# Pairing a Small Binder with a Strand of a Magnesium Transporter

An arginine stands out on one strand of this target, a magnesium transporter from Verrucomicrobiota. It is a positive charge on a surface made mostly of hydrophobic side chains. A binder that lies along this strand must satisfy both the charge and the hydrophobic patches around it. The sequence shown may be only one domain of the protein.

Target sequence: MPSLDHPEDRPHPFVYFIKIRNHSNERVCIQGRKWLVHEDATDDVIVVEGDGVVGQTPNLGPGEEFSYNSYHVTRGSGHAEGAFFGLTENGRRIVVRIPRFIMKLPEWA

Starting binder, 73 residues: QELSPAFFKALVRIGEIFIERGLKRYYQRQVTEIDGIEVELYTDPFPITEKEAEEVLARLEAGDDDAADEVYQ

Predicted starting complex, target first:
């Protein structure tokens, strides 16, 4: 018999918008990402990782850009941080940090 | 509960309007750059309900740049 849900069963979406721009002189393919989603209430870290971004592997020449939006769903306040993993045309691997962002719930939430 | 597609779409559109109109009190902008690759992140750190999102979006589309003040206060 199911019981009433816990208060932490009220997930909160936090939408984010990312733009990736290649200011270098080399073509760079963005091949994957990894996010660490930290929740204050539990000290849990949720790892979100995989190939591509939004199902794509953007291949950016000098001056080109790629934009997308997505969201993280959390039970409470916390923060997210991450990185993109890419490969330059000459085979050099790169790691580009995604800026850390805060997901803050109102006190009464 | 899973995020409804309509709710997600409304949140995205609200964020786009905040950014397009430069309503900087409603979003954070952060930038990093490594090896010539720039990552620009825009976030709306204020959680709202689906009903609130519908109301805010309608007011924003009608030109009320302060629509979110009532919800985020």
């Amino acid at each position: 018999m199911p019981s009433l849900d816990h208060p932490e069963d009220r997930p909160h979406p936090f939408v984010y918008f990312i733009k990736i721009r290649n200011h270098s002189n080399e073509r760079v393919c963005i091949q994957g990402r990894k996010w660490l989603v930290h929740e204050d209430a539990t000290d849990d870290v949720i790892v979100v990782e995989g190939d591509g971004v939004v199902g794509q592997t953007p291949n950016l020449g000098p001056g080109e850009e790629f934009s997308y939006n997505s969201y993280h769903v959390t039970r409470g306040s916390g923060h997210a941080e991450g990185a993109f993993f890419g490969l330059t045309e000459n085979g050099r691997r790169i790691v580009v940090r995604i800026p850390r962002f805060i997901m803050k719930l109102p006190e009464w939430a | 509960q899973e995020l409804s597609p309509a709710f997600f779409k409304a949140l995205v559109r609200i964020g786009e309007i905040f950014i397009e109109r430069g309503l900087k009190r409603y979003y954070q902008r952060q930038v990093t750059e490594i090896d010539g690759i720039e990552v620009e992140l825009y976030t709306d750190p204020f959680p709202i309900t689906e009903k609130e999102a519908e109301e805010v979006l309608a007011r924003l589309e009608a030109g009320d740049d302060d629509a979110a003040d009532e919800v985020y206060q």

The structures are computed models, and each effect on binding is a calculated estimate of interface quality, not a laboratory measurement.

The arginine is the target's R21. In the starting model, strand 2 of the binder ran beside the target strand containing F17, K19 and R21, and the two were joined by backbone hydrogen bonds. The binder's E38 and E40 formed salt bridges with R21, while its I37, V39 and L41 faced hydrophobic target residues. Helix 1 of the binder added F8, L11 and V12 against the target's P13, V15 and F17. This design was the first baseline.

## Helix 1 and Strand 2, from F17 to R21

The first variant carried two substitutions, E16F in helix 1 and I37D in strand 2. By the model's reckoning, it was a far weaker binder than the baseline, which stayed unchanged. In the baseline, E16 only grazed the target's F17, whereas I37 packed against N22, V28, I94 and V96. The variant had no reliable modelled placement, so its new contacts could not be read. A likely reason is that D37 would bring a negative charge into a largely hydrophobic pocket, although the pair does not separate the two effects.

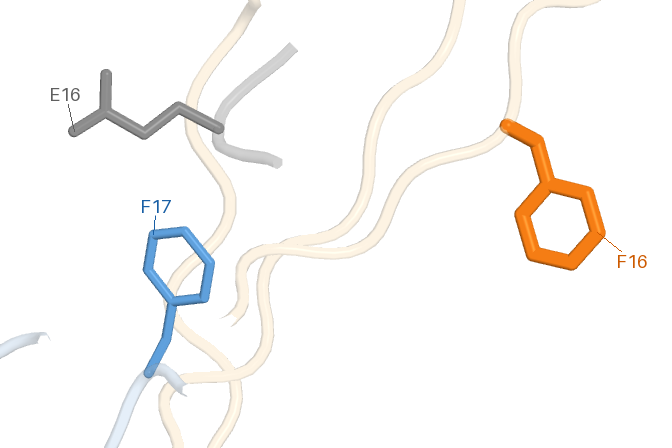
E16F, laid onto the earlier design's pose, with the old side chain in gray, the new one in orange and the target's F17 in blue. Throughout, dashed lines are the polar contacts of just the one model drawn; a bond that most other predictions lack is treated as absent in the text.

The next variant had one substitution, Y42L, in the middle of strand 2. The annotation for Y42L would read "probably a worse binder", and the baseline was kept. Y42 had packed on the target's F17 and paired with its backbone; L42 kept only the pairing. Elsewhere, the binder's E40 lost its salt bridge with R21. That lost charge pairing may have contributed to the predicted decline.

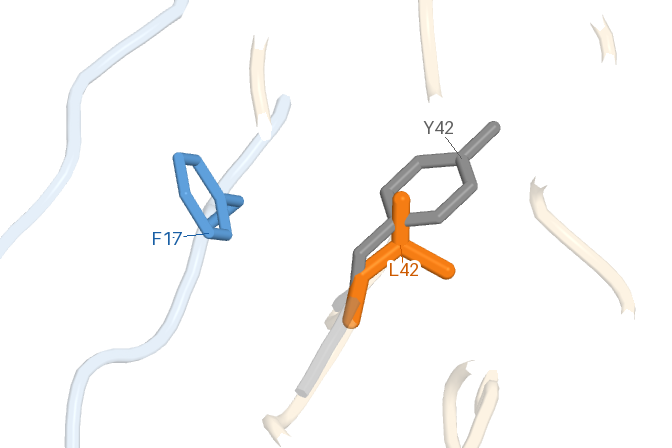
Y42L beside the target's F17.

Another variant combined I37L and E38Q, neighbors on strand 2. For binding to the target, the pair was predicted to be inconsequential, and the baseline stood. L37 still packed on N22, V28 and V96, exchanging I94 for I20 and I30. Q38 gave up the salt bridge with R21 but kept the backbone pairing and a hydrogen bond to that residue. Leucine is as hydrophobic as isoleucine, and glutamine is still polar, which probably explains the tolerance.

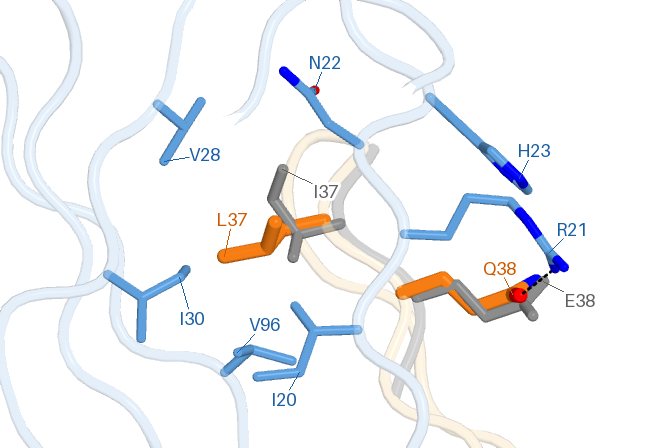
I37L and E38Q near the target's I20, R21, N22, H23, V28, I30 and V96.

## The Strand Center, Between F84 and F101

V39I changed a single residue at the center of strand 2. With V39I, the binder appeared to bind the target more tightly, as a prediction, and this variant became the new baseline. V39 had packed on F84, V96, I98 and P99. I39 kept F84, V96 and P99, gained I20 and no longer touched I98. The slightly larger hydrophobic side chain probably filled this pocket better.

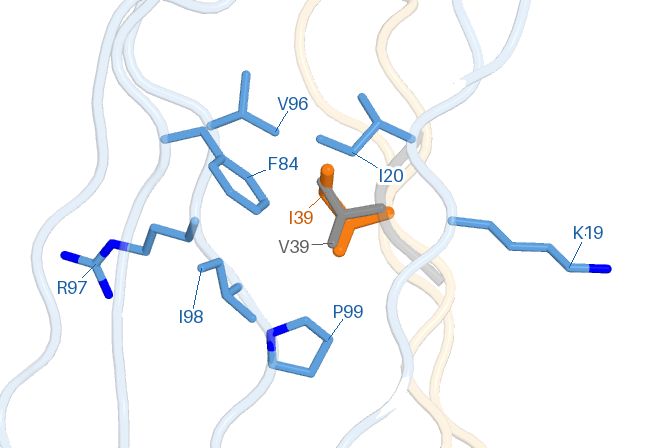
V39I among the target's K19, I20, F84, V96, R97, I98 and P99.

Built on I39, the following variant joined L41M in strand 2 with V71I in helix 3. By the model's reckoning, it was a weaker binder than the baseline, and neither substitution was carried forward. M41 kept Y16, I18 and F101, lost P99, and added W35 and I98. Position 71 had no steady target contact before or after. Some packing disappeared elsewhere, including that of the binder's V12 on F17, but the contacts do not clearly explain the result.

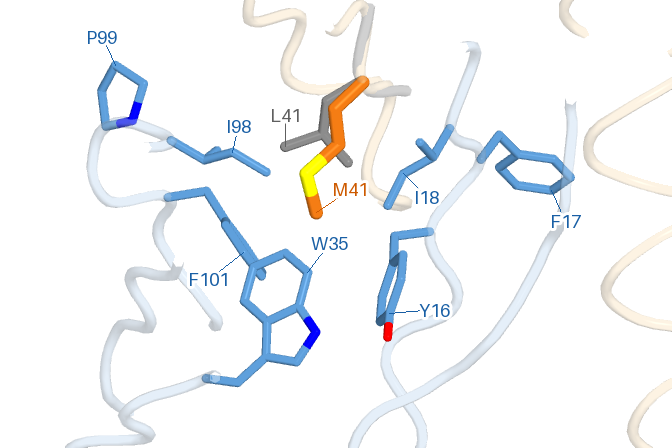
L41M near the target's Y16, F17, I18, W35, I98, P99 and F101.

## A Distant Loop, the I37 Pocket and the P47 Loop

R25K changed a loop residue of the binder. The annotation here would be "probably a neutral change", and the baseline remained in place. Neither R25 nor K25 made a steady contact with the target, and both side chains are positively charged. A small predicted effect is therefore unsurprising.

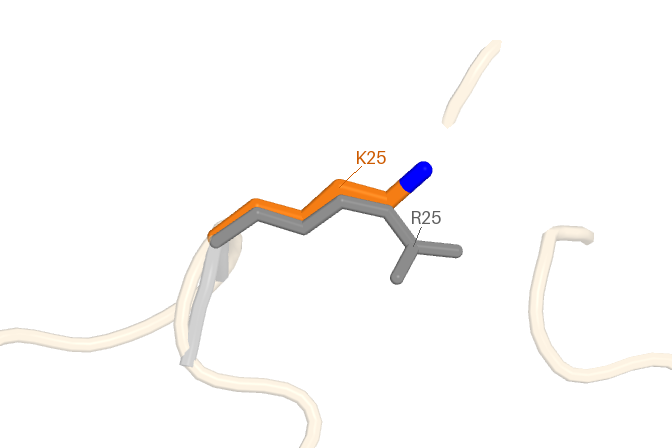
R25K, with no target residue close enough to be drawn.

Two substitutions came together next: F8M in helix 1 and I37D in strand 2. For binding to the target, the pair was predicted to be very harmful, and the baseline was retained. F8 had packed on N69, S70 and Y71, and I37 on N22, V28 and V96. Again the variant lacked a trustworthy modelled pose. I37D is the substitution shared with the earlier variant that lost its pose, so a buried charge is the likelier problem, but it was never tested alone.

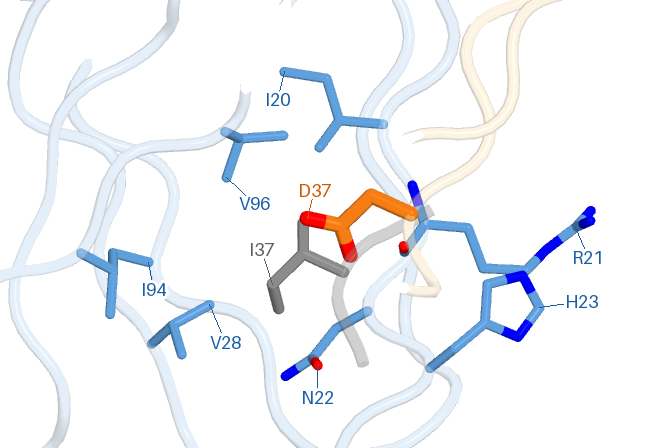
I37D near the target's I20, R21, N22, H23, V28, I94 and V96.

P47Y placed an aromatic residue in the loop after strand 2. With P47Y, the binder was predicted to bind the target just as tightly, so the baseline did not move. P47 had packed on H12, F14, L105 and P106. Y47 kept the first three, traded P106 for P13, and added backbone pairing with K104. The new contacts roughly replaced what was lost, which may be why little changed.

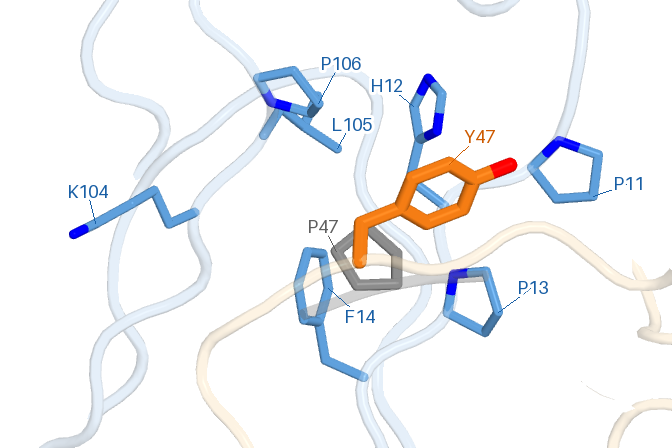
P47Y near the target's P11, H12, P13, F14, K104, L105 and P106.

## Strand 2 at Positions 41 and 44

This variant paired L41M with D44F, both in strand 2. By the model's reckoning, it was a stronger binder than the baseline, and both substitutions were carried forward alongside V39I. M41 packed on I18, W35 and F101, giving up Y16 and P99. D44 had offered only backbone pairing with V15; F44 kept that and also packed on V15 and F17. Replacing a charge with an aromatic ring suits these hydrophobic neighbors. Still, the gain belongs to the pair, since neither substitution was isolated.

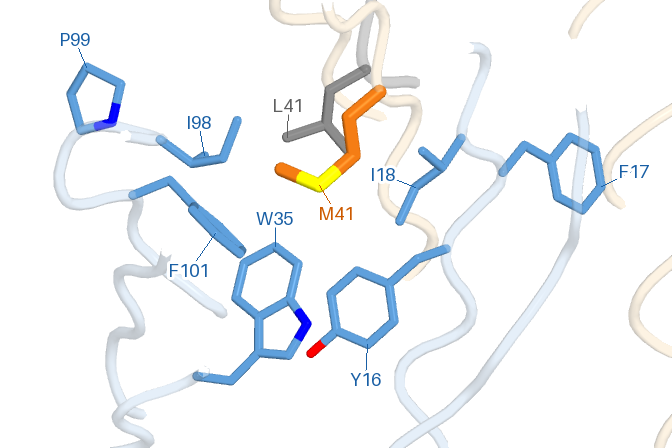
L41M near the target's Y16, F17, I18, W35, I98, P99 and F101.

E33D, in strand 1, was then combined with F44Y. The annotation would be "probably a worse binder", and the baseline kept E33 and F44. D33, like E33, made only marginal contact with H23. Y44 retained the backbone pairing with V15 and the packing on V15 and F17. Contacts from the binder's F7, F8 and V12 to P13, V15 and F17 were lost, but the direct contacts do not show why.

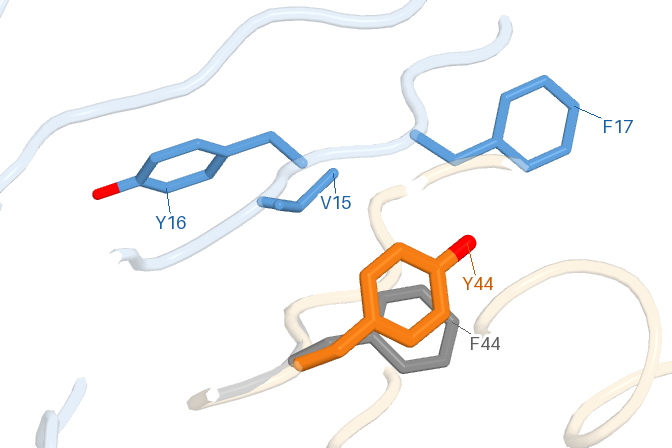
F44Y beside the target's V15, Y16 and F17.

The same two strand positions changed again in M41R plus F44L. For binding to the target, this pair was predicted to be inconsequential, and M41 and F44 stayed in the baseline. R41 still packed on I18 and F101 but lost W35. L44 kept its backbone pairing and its packing on F17, though not on V15. Both new side chains retain hydrophobic carbon, which may account for the tolerance.

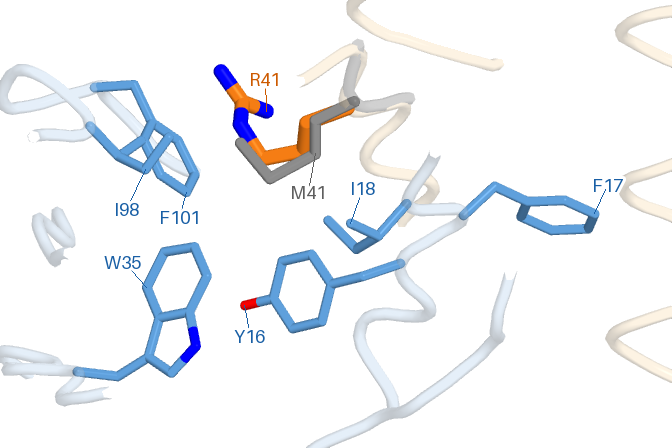
M41R near the target's Y16, F17, I18, W35, I98 and F101.

## The Paired Strand from H23 to P13

E38Q returned, this time with Q73E at the binder's end. With both substitutions, the binder was predicted to bind the target about as tightly, and the baseline was unchanged. Q38 lost the salt bridge with R21 but preserved a hydrogen bond, the backbone pairing, and packing on R21 and H23. Residue 73 had only a faint contact with A109, which vanished. A polar side chain at position 38 again seemed sufficient.

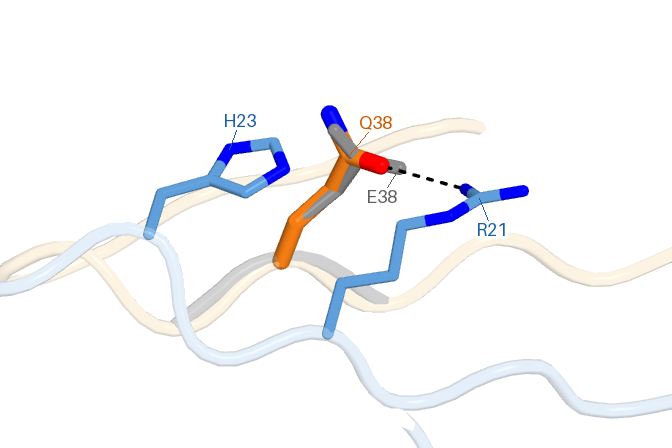
E38Q near the target's R21 and H23.

Y42A cut the strand's tyrosine back to a methyl group. By the model's reckoning, it was as good a binder as the baseline, which kept Y42. A42 no longer packed on F17 but still paired with its backbone. Unlike the earlier Y42L variant, this one kept the salt bridge between the binder's E40 and R21. The backbone pairing may therefore matter more here than the ring.

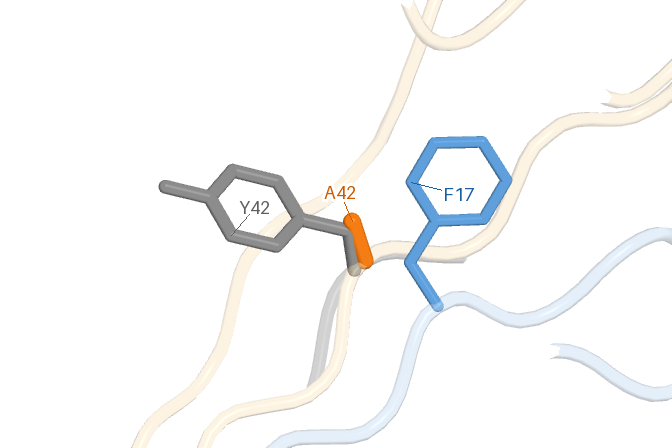
Y42A beside the target's F17.

E16R in helix 1 was tested with F46Y in the loop after strand 2. The annotation would be "probably a neutral change", and neither was adopted. R16 packed on F17, as E16 had. Y46 kept its backbone pairing with P13 and its packing on V15, and also packed on P13. Tyrosine preserves the aromatic ring, a plausible reason for the small effect.

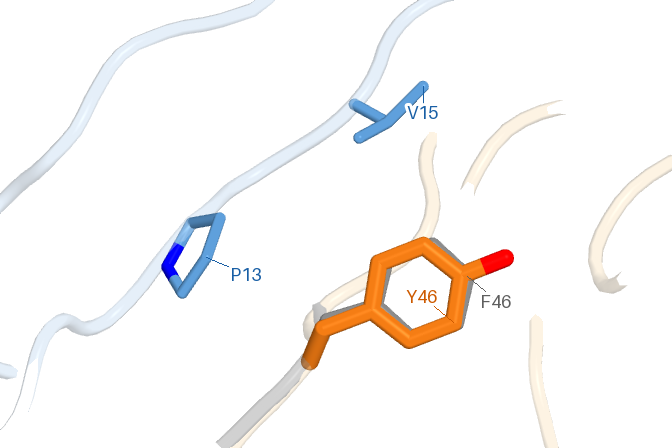
F46Y near the target's P13 and V15.

## The L105 and P106 Edge, and a Return to R21

P45Y, at the end of strand 2, was joined by Y72F in helix 3. For binding to the target, the pair was predicted to be inconsequential, and the baseline held. P45 had packed on F14 and P106. Y45 reached many more residues, among them H12, S77 and K104, with hydrogen bonds to H12 and the backbone of S77. F72 moved from P106 to L105 and W108. Why so much added contact brought no predicted gain is not evident from the model.

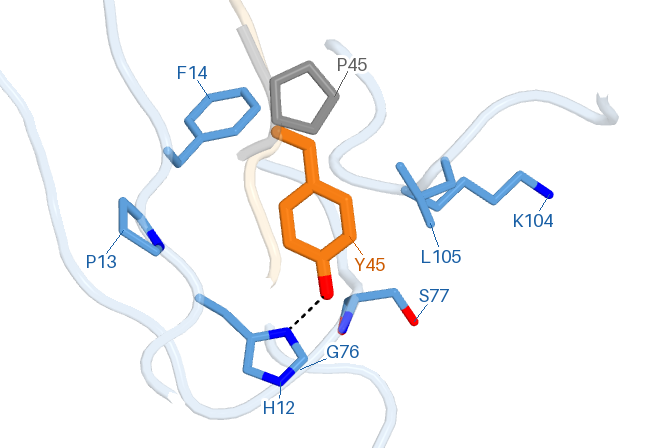
P45Y near the target's H12, P13, F14, G76, S77, K104 and L105.

I48V trimmed a loop residue slightly. With I48V, the binder was predicted to bind the target just as tightly, and I48 was kept. Both side chains made only glancing contact with R10 and P13. Such a small hydrophobic change at the margin would be expected to matter little.

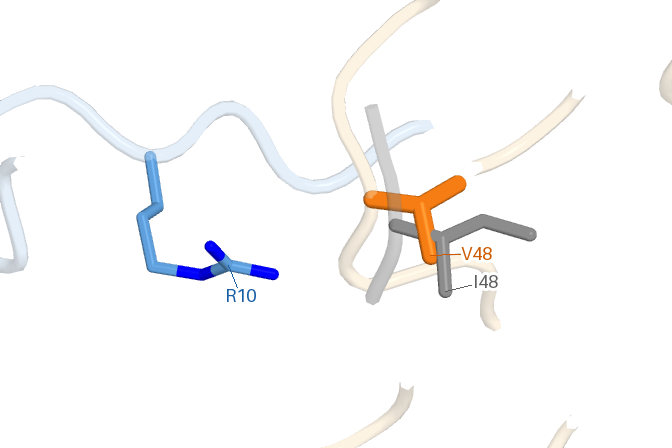
I48V near the target's R10.

I37L came back with a different neighbor, E38P. By the model's reckoning, this variant was a weaker binder than the baseline, which remained as it was. L37 still packed on N22, V28 and V96. P38 kept the modelled backbone pairing and its packing on R21 and H23, but lost the salt bridge and the hydrogen bond to H23. Since I37L with E38Q had been neutral, the proline is the likelier cause: its rigid ring generally suits strands poorly.

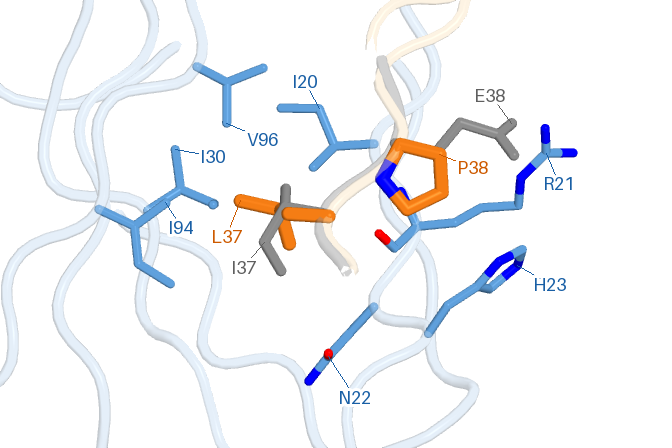
I37L and E38P near the target's I20, R21, N22, H23, I30, I94 and V96.

## The Assembled Interface

The best design overall combined V39I, L41M and D44F, and was predicted to be a far better binder than the starting design.

Best binder sequence: QELSPAFFKALVRIGEIFIERGLKRYYQRQVTEIDGIEIEMYTFPFPITEKEAEEVLARLEAGDDDAADEVYQ

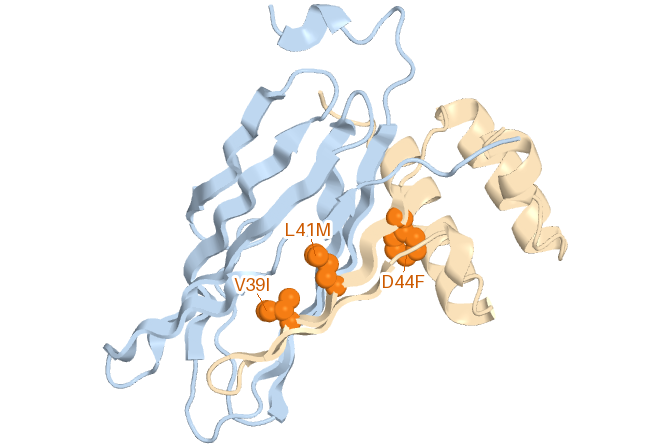
The whole complex, with the target in pale blue, the binder in pale orange, and the side chains of V39I, L41M and D44F as orange spheres.

## What This Target Wants from a Binder

The predictions favor a binder strand that pairs with the target from V15 to R21 and places hydrophobic side chains on either side. Position 39 has the clearest lesson: isoleucine was preferred to valine beside F84 and V96. Position 37 wants an aliphatic residue. Aspartate there accompanied both lost poses, though always with a second substitution.

At position 38, near R21 and H23, glutamate or glutamine served, while proline is best avoided, with the caution that it was tested only alongside I37L. At 41 and 44, methionine with phenylalanine was favored, and arginine with leucine was about equal. Methionine without F44 did worse, but V71I was also present; tyrosine at 44 did worse alongside E33D. Position 42 accepted alanine, yet leucine was unfavorable in an earlier background.

Helix 1 supplies hydrophobic support against P13, V15 and F17, chiefly through F8, L11 and V12, but no substitution tested any of these alone. The loop positions 45 to 48 tolerated change, and extra contacts there brought no predicted benefit. The predictions thus favor spending effort on the central strand, keeping charge out of its hydrophobic pockets and polar groups near R21.